# Antibody Fv variants against a Eubacteriales OB domain-containing protein

The target was an OB domain-containing protein from Eubacteriales.

Target sequence: MGKKGTEGESSNDKSSPKTETVSNEQAVETEVPTEAQIEYTAYTTDEMIDDLEANAMNATDKYKGKYIQVTGKLSNIDAQGSYISLSKEANDFTLLSVQCFIKTDEQKEAIKTMNKGDTITLKGKCTDVGEILGYTLNIDSIG

Starting Fv, with heavy (H:) and light (L:) chains each numbered sequentially: VH: QVQLVQSGAEVKKPGASVKVSCKASGYNFAGYFMHWVRQAPGQGLEWMGYIFPGFGAAKYNEKFRGKATMTSDTSASTAYMELSSLRSDDTAVYYCARQEPPASHLDYWGQGTTVTVSS VL: DIVMTQSPSTLSASVGDRVTITCKASQDIDDFLAWYQQKPGKAPKLLISDADTLQSGVPSRFSGSGSGTEFTLTISSLQPDDFATYFCQQDYSDPRTFGQGTKLEIK

The predicted pose of the binder on its target:
Amino acid sequence: MGKKGTEGESSNDKSSPKTETVSNEQAVETEVPTEAQIEYTAYTTDEMIDDLEANAMNATDKYKGKYIQVTGKLSNIDAQGSYISLSKEANDFTLLSVQCFIKTDEQKEAIKTMNKGDTITLKGKCTDVGEILGYTLNIDSIG
Amino acid sequence: QVQLVQSGAEVKKPGASVKVSCKASGYNFAGYFMHWVRQAPGQGLEWMGYIFPGFGAAKYNEKFRGKATMTSDTSASTAYMELSSLRSDDTAVYYCARQEPPASHLDYWGQGTTVTVSS
Amino acid sequence: DIVMTQSPSTLSASVGDRVTITCKASQDIDDFLAWYQQKPGKAPKLLISDADTLQSGVPSRFSGSGSGTEFTLTISSLQPDDFATYFCQQDYSDPRTFGQGTKLEIK
Repeated sequence: MGKKGTEGESSNDKSSPKTETVSNEQAVETEVPTEAQIEYTAYTTDEMIDDLEANAMNATDKYKGKYIQVTGKLSNIDAQGSYISLSKEANDFTLLSVQCFIKTDEQKEAIKTMNKGDTITLKGKCTDVGEILGYTLNIDSIG
Repeated sequence: QVQLVQSGAEVKKPGASVKVSCKASGYNFAGYFMHWVRQAPGQGLEWMGYIFPGFGAAKYNEKFRGKATMTSDTSASTAYMELSSLRSDDTAVYYCARQEPPASHLDYWGQGTTVTVSS
Repeated sequence: DIVMTQSPSTLSASVGDRVTITCKASQDIDDFLAWYQQKPGKAPKLLISDADTLQSGVPSRFSGSGSGTEFTLTISSLQPDDFATYFCQQDYSDPRTFGQGTKLEIK
């Protein structure tokens, strides 16, 4: 069992060799698990951005490919409806943020009810850790 | 319906510069990364860097720092890559390729632009 | 930089054969691995993303598997249209890197 499986959509499902180890840690193929079966680790944008500024290699190992619940300040809503940006709550001078990409019309509608400055919590998969966007997250659900 | 159409082949002398264009259509240009990948004759693929036009920011493979400059014109839905101080080993086909965040892969590629540097 | 090593470099096979191409990463890249097909004179075409996700319009005889450091591309029953060069690419970290390619030739 072990894949990032999902973007999408579809869901792709596959089955599995792998793996082998079922162990105390759990390690090998899938499928796109449903959201109800995914465990999301909770983080704030403050700690994620502090981690990235401290050591990008460690931040990549900690967050990339992981399912996380992120809470932070809504700082930007893309006018084309592609993504929203969550920044630190702390009054800190940084351009880094968490770019949360919108997958569904239902998510778009939820975001239309929000205002910049709101504290937002959402769940998704962190797909990149980088210099230009900061973190990139594929939204699974909002709230 | 997504299309990436690159500028035509270029023949240059050593020391010159060249600017390759990649015109995008069929999607929101500003919200997607545009990558540049080169392929020297008979060789594999080599990643050069990318630009995110919505932020106007680029990141380069260290190997091409100072050689390549990546820019974009959002109003024209066009990405550019300029290669300076051309040498014969810059002879290659140069591709633009799109990445739709949050995905990481390159889903659509331009047809390639052949740049030939010869004396 | 993450080094991607493909094997074999050249593979000769007949129509109908099952073909497997291997890609090894020099460090753990989770499933951030894509496979591309390139025919002479053409741009690469994405076949598989995220190690095992088949792209729309790609025939189901193509499949990918693996995670961590070892990955495979499999063509279950080779067709004439499949003779090409295949590249893996890690998209885990920058610089993004490609394998050196596997040229699949008709026997």

Every structure and every effect on binding was computed by a predictive model, not measured.

## 1. L:S93Y

The first candidate carried L:S93Y in CDR-L3 and was predicted to bind more tightly than the starting design. The serine had only grazed target Lys64. In a shifted pose, the tyrosine packed against Thr60 and hydrogen-bonded to Asp61, both on a target helix. Its longer reach probably brought that surface within range, and this candidate became the parent.

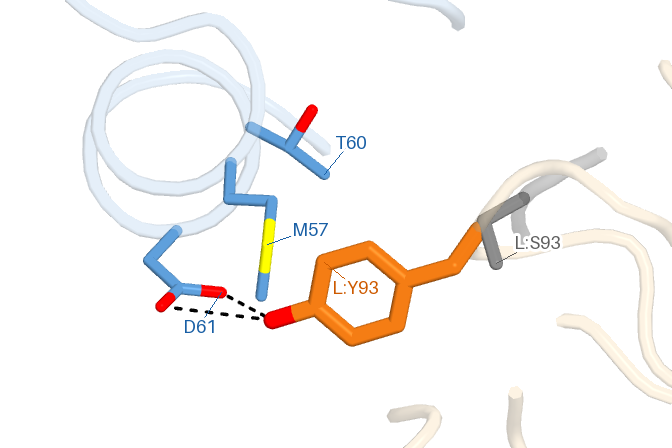
L:S93Y is shown with the old side chain in gray, the new one in orange, and target Met57, Thr60 and Asp61 in blue. Each close-up shows one of several predicted models, with close polar atoms joined by dashes; only those that persist from model to model count as bonds in the text.

## 2. H:S104N and L:R96A

Combining H:S104N in CDR-H3 with L:R96A in CDR-L3 made the Fv far less likely to bind, by the model. In the parent, H:Ser104 hydrogen-bonded to the backbone of target Thr127, and L:Arg96 formed a salt bridge with target Asp128. The candidate could not be placed reliably on the target and was dropped. Disrupting these neighboring polar contacts was a plausible cause, but neither mutation was tested alone.

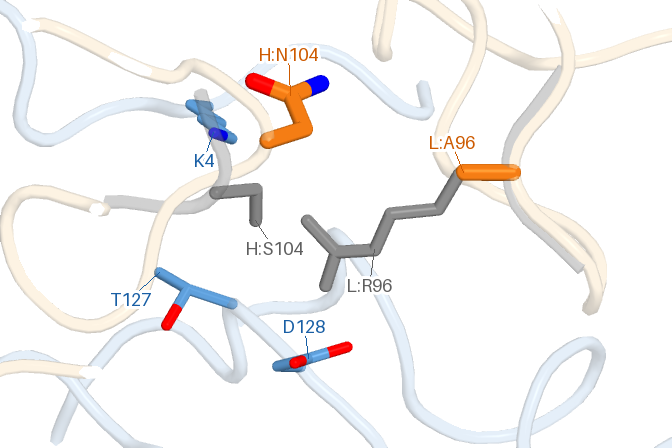
H:S104N and L:R96A are overlaid on the parent's pose beside target Lys4, Thr127 and Asp128.

## 3. L:D30Y

L:D30Y, in CDR-L1, was expected to reduce affinity. The aspartate had rested against Gly2 and hydrogen-bonded to the Lys3 backbone at the target's N-terminus, whereas the tyrosine found no lasting partner. A small acidic group may have suited this lysine-rich segment better than a bulky ring. Although H:Asn28 gained a contact with target Gln80, the parent was kept.

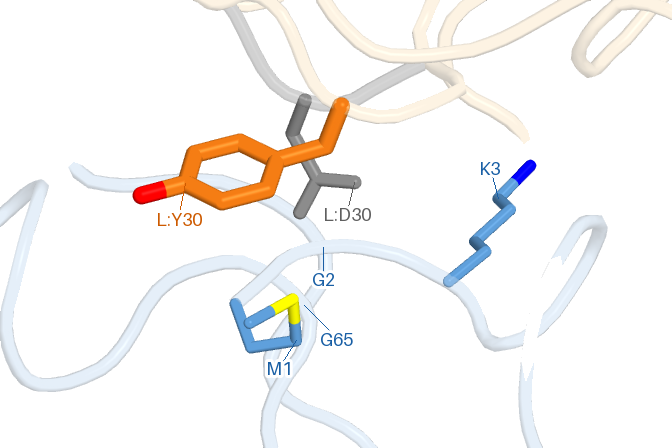
L:D30Y appears with target Met1, Gly2, Lys3 and Gly65.

## 4. H:F55I and H:S104W

With H:F55I in CDR-H2 and H:S104W in CDR-H3, the candidate was predicted to bind more weakly. The isoleucine lost the phenylalanine's packing against target Leu133, and the tryptophan merely brushed target Thr127, where the serine had made a hydrogen bond. The pose moved, and L:Tyr92 picked up a hydrogen bond to target Asp61. Either the shorter reach at H:55 or the bulk at H:104 could have been responsible, and neither mutation was retained.

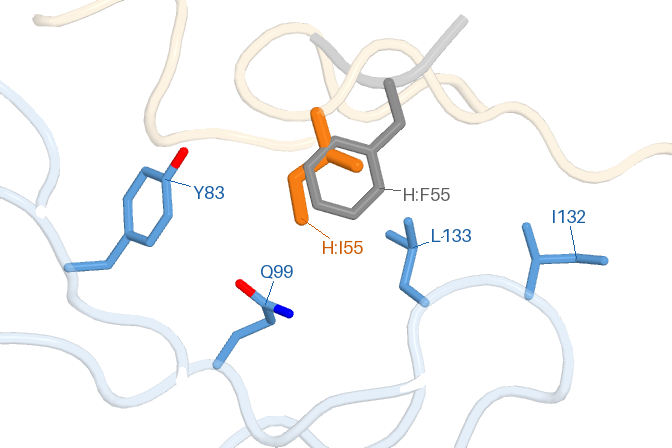
H:F55I is drawn with target Tyr83, Gln99, Ile132 and Leu133.

## 5. H:A58G

The CDR-H2 mutation H:A58G left the Fv less likely to bind, by the model, and was set aside. Alanine and glycine both made only marginal contact with target Ile132, so the local contacts did not explain the result. However, the pose shifted and L:Arg96 lost its salt bridge to target Asp128. Glycine's flexibility may have acted indirectly by loosening CDR-H2.

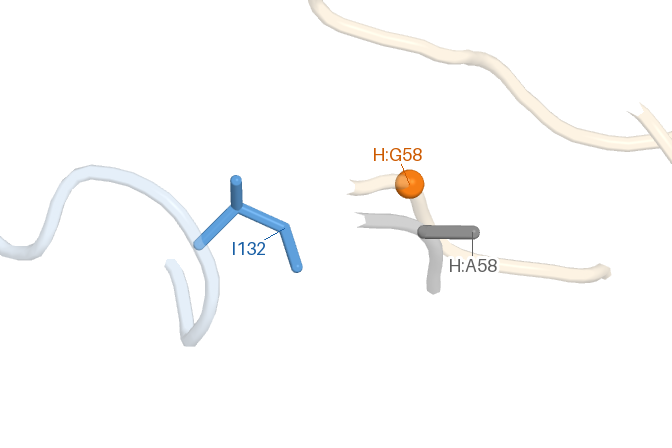
H:A58G is shown next to target Ile132.

## 6. H:F52Y and H:F55Y

Together, the CDR-H2 mutations H:F52Y and H:F55Y were expected to enhance affinity greatly. In the parent, each phenylalanine packed only against target Leu133, while each tyrosine covered both Ile132 and Leu133. H:Gln99 also gained a hydrogen bond to target Asp128.

Tyrosine keeps the flat ring that suits aliphatic side chains and adds a polar edge, which may have settled the rings more fully over this hydrophobic loop. The gain could not be assigned to either mutation alone, and both passed into the new parent.

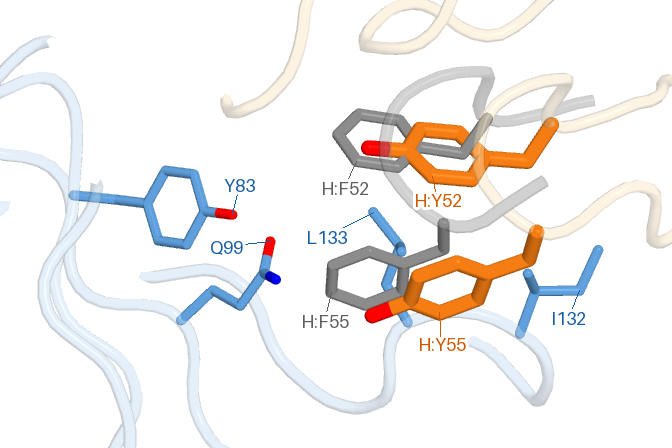
H:F52Y and H:F55Y appear with target Tyr83, Gln99, Ile132 and Leu133.

## 7. H:P102Q

The candidate bearing H:P102Q in CDR-H3 was predicted to bind more weakly. Glutamine preserved the proline's packing against target Phe101 and its backbone hydrogen bond to target Thr127, but lost the contact with target Asn138. New hydrogen bonds, from the H:Pro101 backbone to target Thr136 and from H:Ser104 to the Thr127 backbone, did not compensate. Proline's compact, rigid ring probably fitted these strands better, and it stayed.

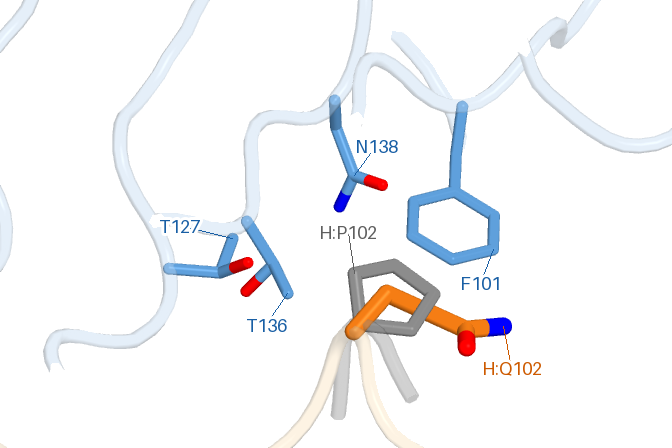
H:P102Q is drawn among target Phe101, Thr127, Thr136 and Asn138.

## 8. L:D91E and L:Y93R

Pairing L:D91E with L:Y93R in CDR-L3 left predicted affinity about the same. Glutamate kept the hydrogen bond to target Lys64, as was reasonable for a backbone contact. Arginine formed a salt bridge with target Asp61 in place of the tyrosine's hydrogen bond and its packing against target Thr60. Elsewhere, H:Gln99 lost its bond to target Asp128. Gains and losses may have canceled, and the parent remained.

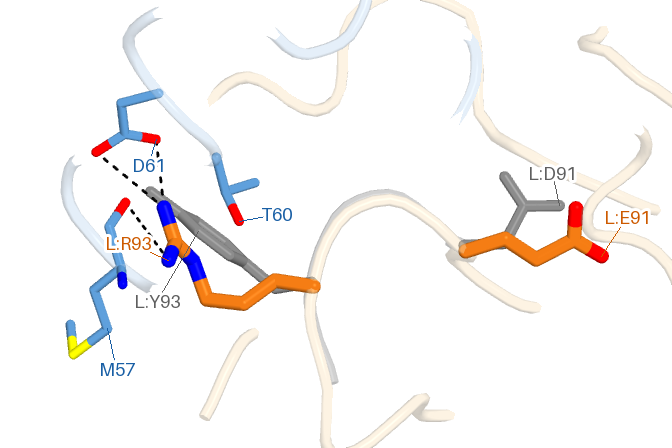
L:D91E and L:Y93R are shown with target Met57, Thr60 and Asp61.

## 9. L:T53I

After L:T53I in CDR-L2, the Fv was about as likely to bind as the parent, by the model. Neither residue held a steady contact with the target, so the added hydrophobic surface apparently had nothing to bury against. The mutation was not adopted.

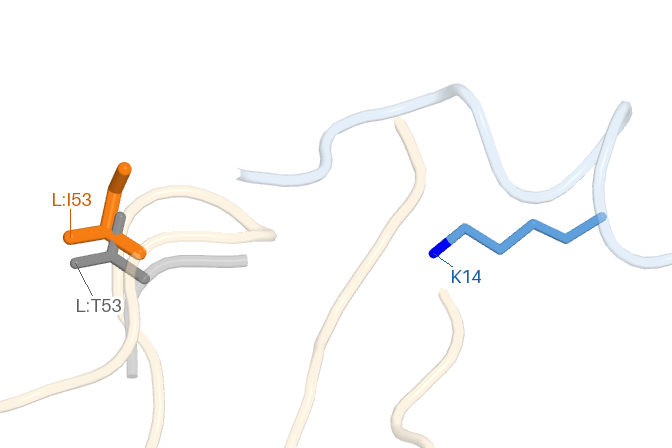
L:T53I appears with target Lys14.

## 10. L:D52Q

L:D52Q, also in CDR-L2, was expected to have little effect on affinity. Neither aspartate nor glutamine engaged the target consistently, which may explain why removing the charge mattered so little. The pose did shift, and H:Pro101 lost its packing against target Phe101. The parent was retained.

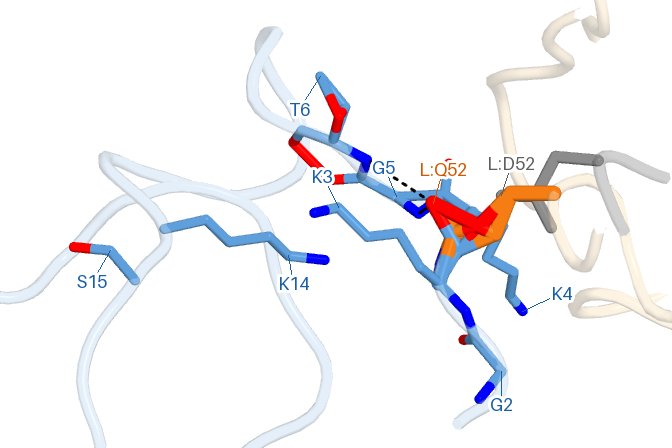
L:D52Q is drawn with target Gly2 through Thr6, Lys14 and Ser15.

## 11. H:Y52N

With H:Y52N in CDR-H2, binding became far less likely, by the model. The parent's tyrosine lay against target Ile132 and Leu133, whereas the asparagine candidate yielded no dependable pose and was discarded. Since both phenylalanine and tyrosine had packed here, a short polar amide presumably offered too little surface for the hydrophobic loop.

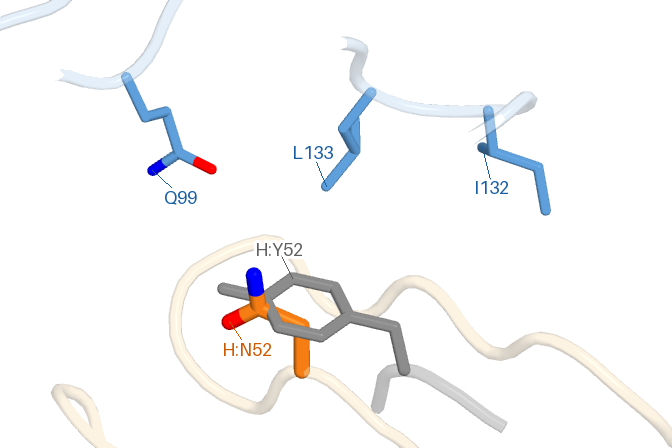
H:Y52N is shown with target Gln99, Ile132 and Leu133.

## 12. L:D28N

A candidate with L:D28N in CDR-L1 was predicted to bind about as tightly as the parent. The pose moved, but neither the acid nor its amide counterpart made a persistent target contact. The charge appeared unimportant here, and the mutation was not carried forward.

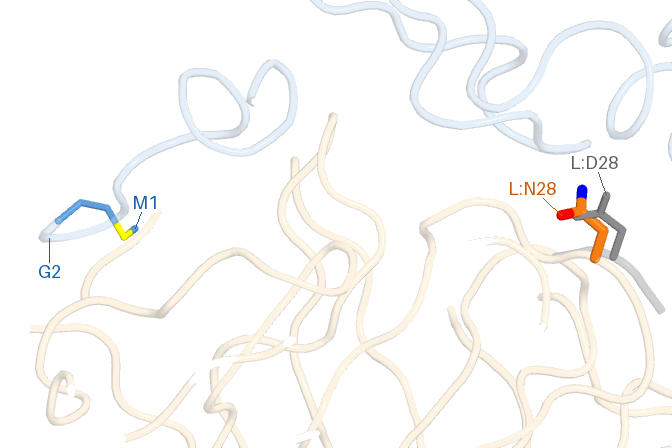
L:D28N appears with target Met1 and Gly2.

## 13. H:S104T

The CDR-H3 mutation H:S104T was expected to enhance affinity. In this parent the serine only skimmed target Thr127, while the threonine packed against target Asp128. An extra methyl group probably filled a little space against the strand while preserving the hydroxyl. The poorer predictions with asparagine and tryptophan were compatible with a tight site, although each had come with a second mutation. This candidate became the parent.

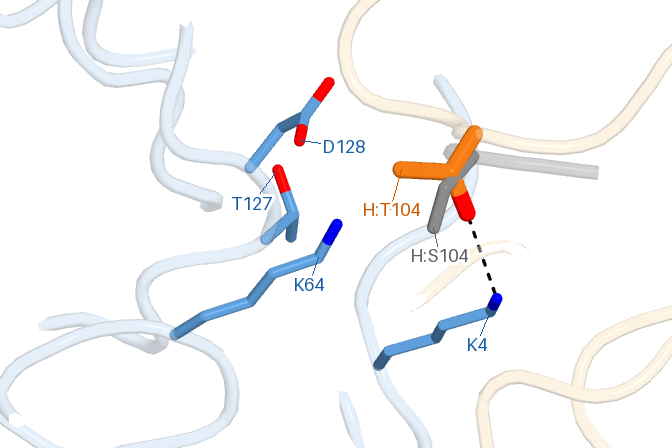
H:S104T is drawn with target Lys4, Lys64, Thr127 and Asp128.

## 14. H:E100R

Reversing a CDR-H3 charge with H:E100R left predicted affinity essentially unchanged. Although the pose shifted, neither glutamate nor arginine kept hold of the target, suggesting that neither charge had a partner there. The mutation was not kept.

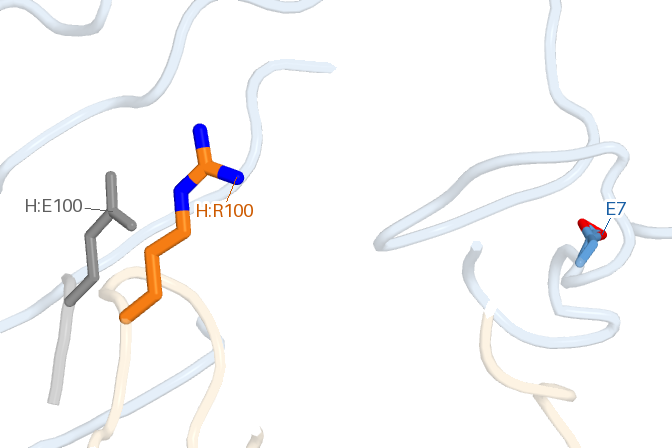
H:E100R is shown with target Glu7.

## The final design and what the predictions favored

Candidate 13 was the best overall. It carried L:S93Y, H:F52Y, H:F55Y and H:S104T, had a confidently modelled interface, and was predicted to bind far more tightly than the starting design.

Final sequence: VH: QVQLVQSGAEVKKPGASVKVSCKASGYNFAGYFMHWVRQAPGQGLEWMGYIYPGYGAAKYNEKFRGKATMTSDTSASTAYMELSSLRSDDTAVYYCARQEPPATHLDYWGQGTTVTVSS VL: DIVMTQSPSTLSASVGDRVTITCKASQDIDDFLAWYQQKPGKAPKLLISDADTLQSGVPSRFSGSGSGTEFTLTISSLQPDDFATYFCQQDYYDPRTFGQGTKLEIK

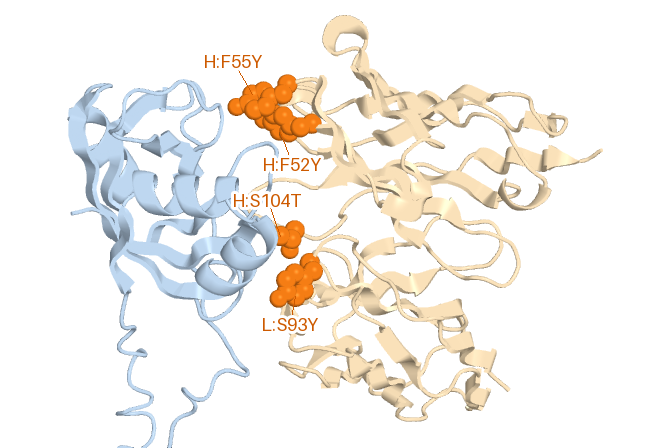
The whole final complex is shown with the target in pale blue, the binder in pale orange, and the side chains that differ from the start as orange spheres.

At the target's Ile132–Leu133 loop, the predictions favored aromatic cover. Tyrosines at H:52 and H:55 were the best pair tried, surrounded by H:Phe33, H:Tyr50 and H:Ala57, while H:Lys59 formed a salt bridge with target Glu131.

Along the target strands bearing Phe101, Thr127 and Asp128, they favored compact CDR-H3 residues: proline at H:102 and threonine at H:104, with H:Gln99 hydrogen-bonding to Asp128.

At the target helix, they favored a side chain at L:93 long enough to make a polar contact with Asp61. Tyrosine served, and arginine was comparable alongside L:D91E. Nearby, L:Phe32 and L:Tyr92 packed against target Lys64, which also made backbone hydrogen bonds with L:Asp91 and L:Tyr92.

The predictions argued most clearly against a small polar residue at H:52, and also against glutamine at H:102, glycine at H:58 and tyrosine at L:30. The pairs H:F55I with H:S104W and H:S104N with L:R96A were likewise disfavored. Keeping L:Arg96 looked prudent, although its role was never isolated and its salt bridge was not among the final contacts. Mutations at L:28, L:52, L:53 and H:100 offered no predicted gain, even though L:Asp52 lay against target Lys14 in the final complex.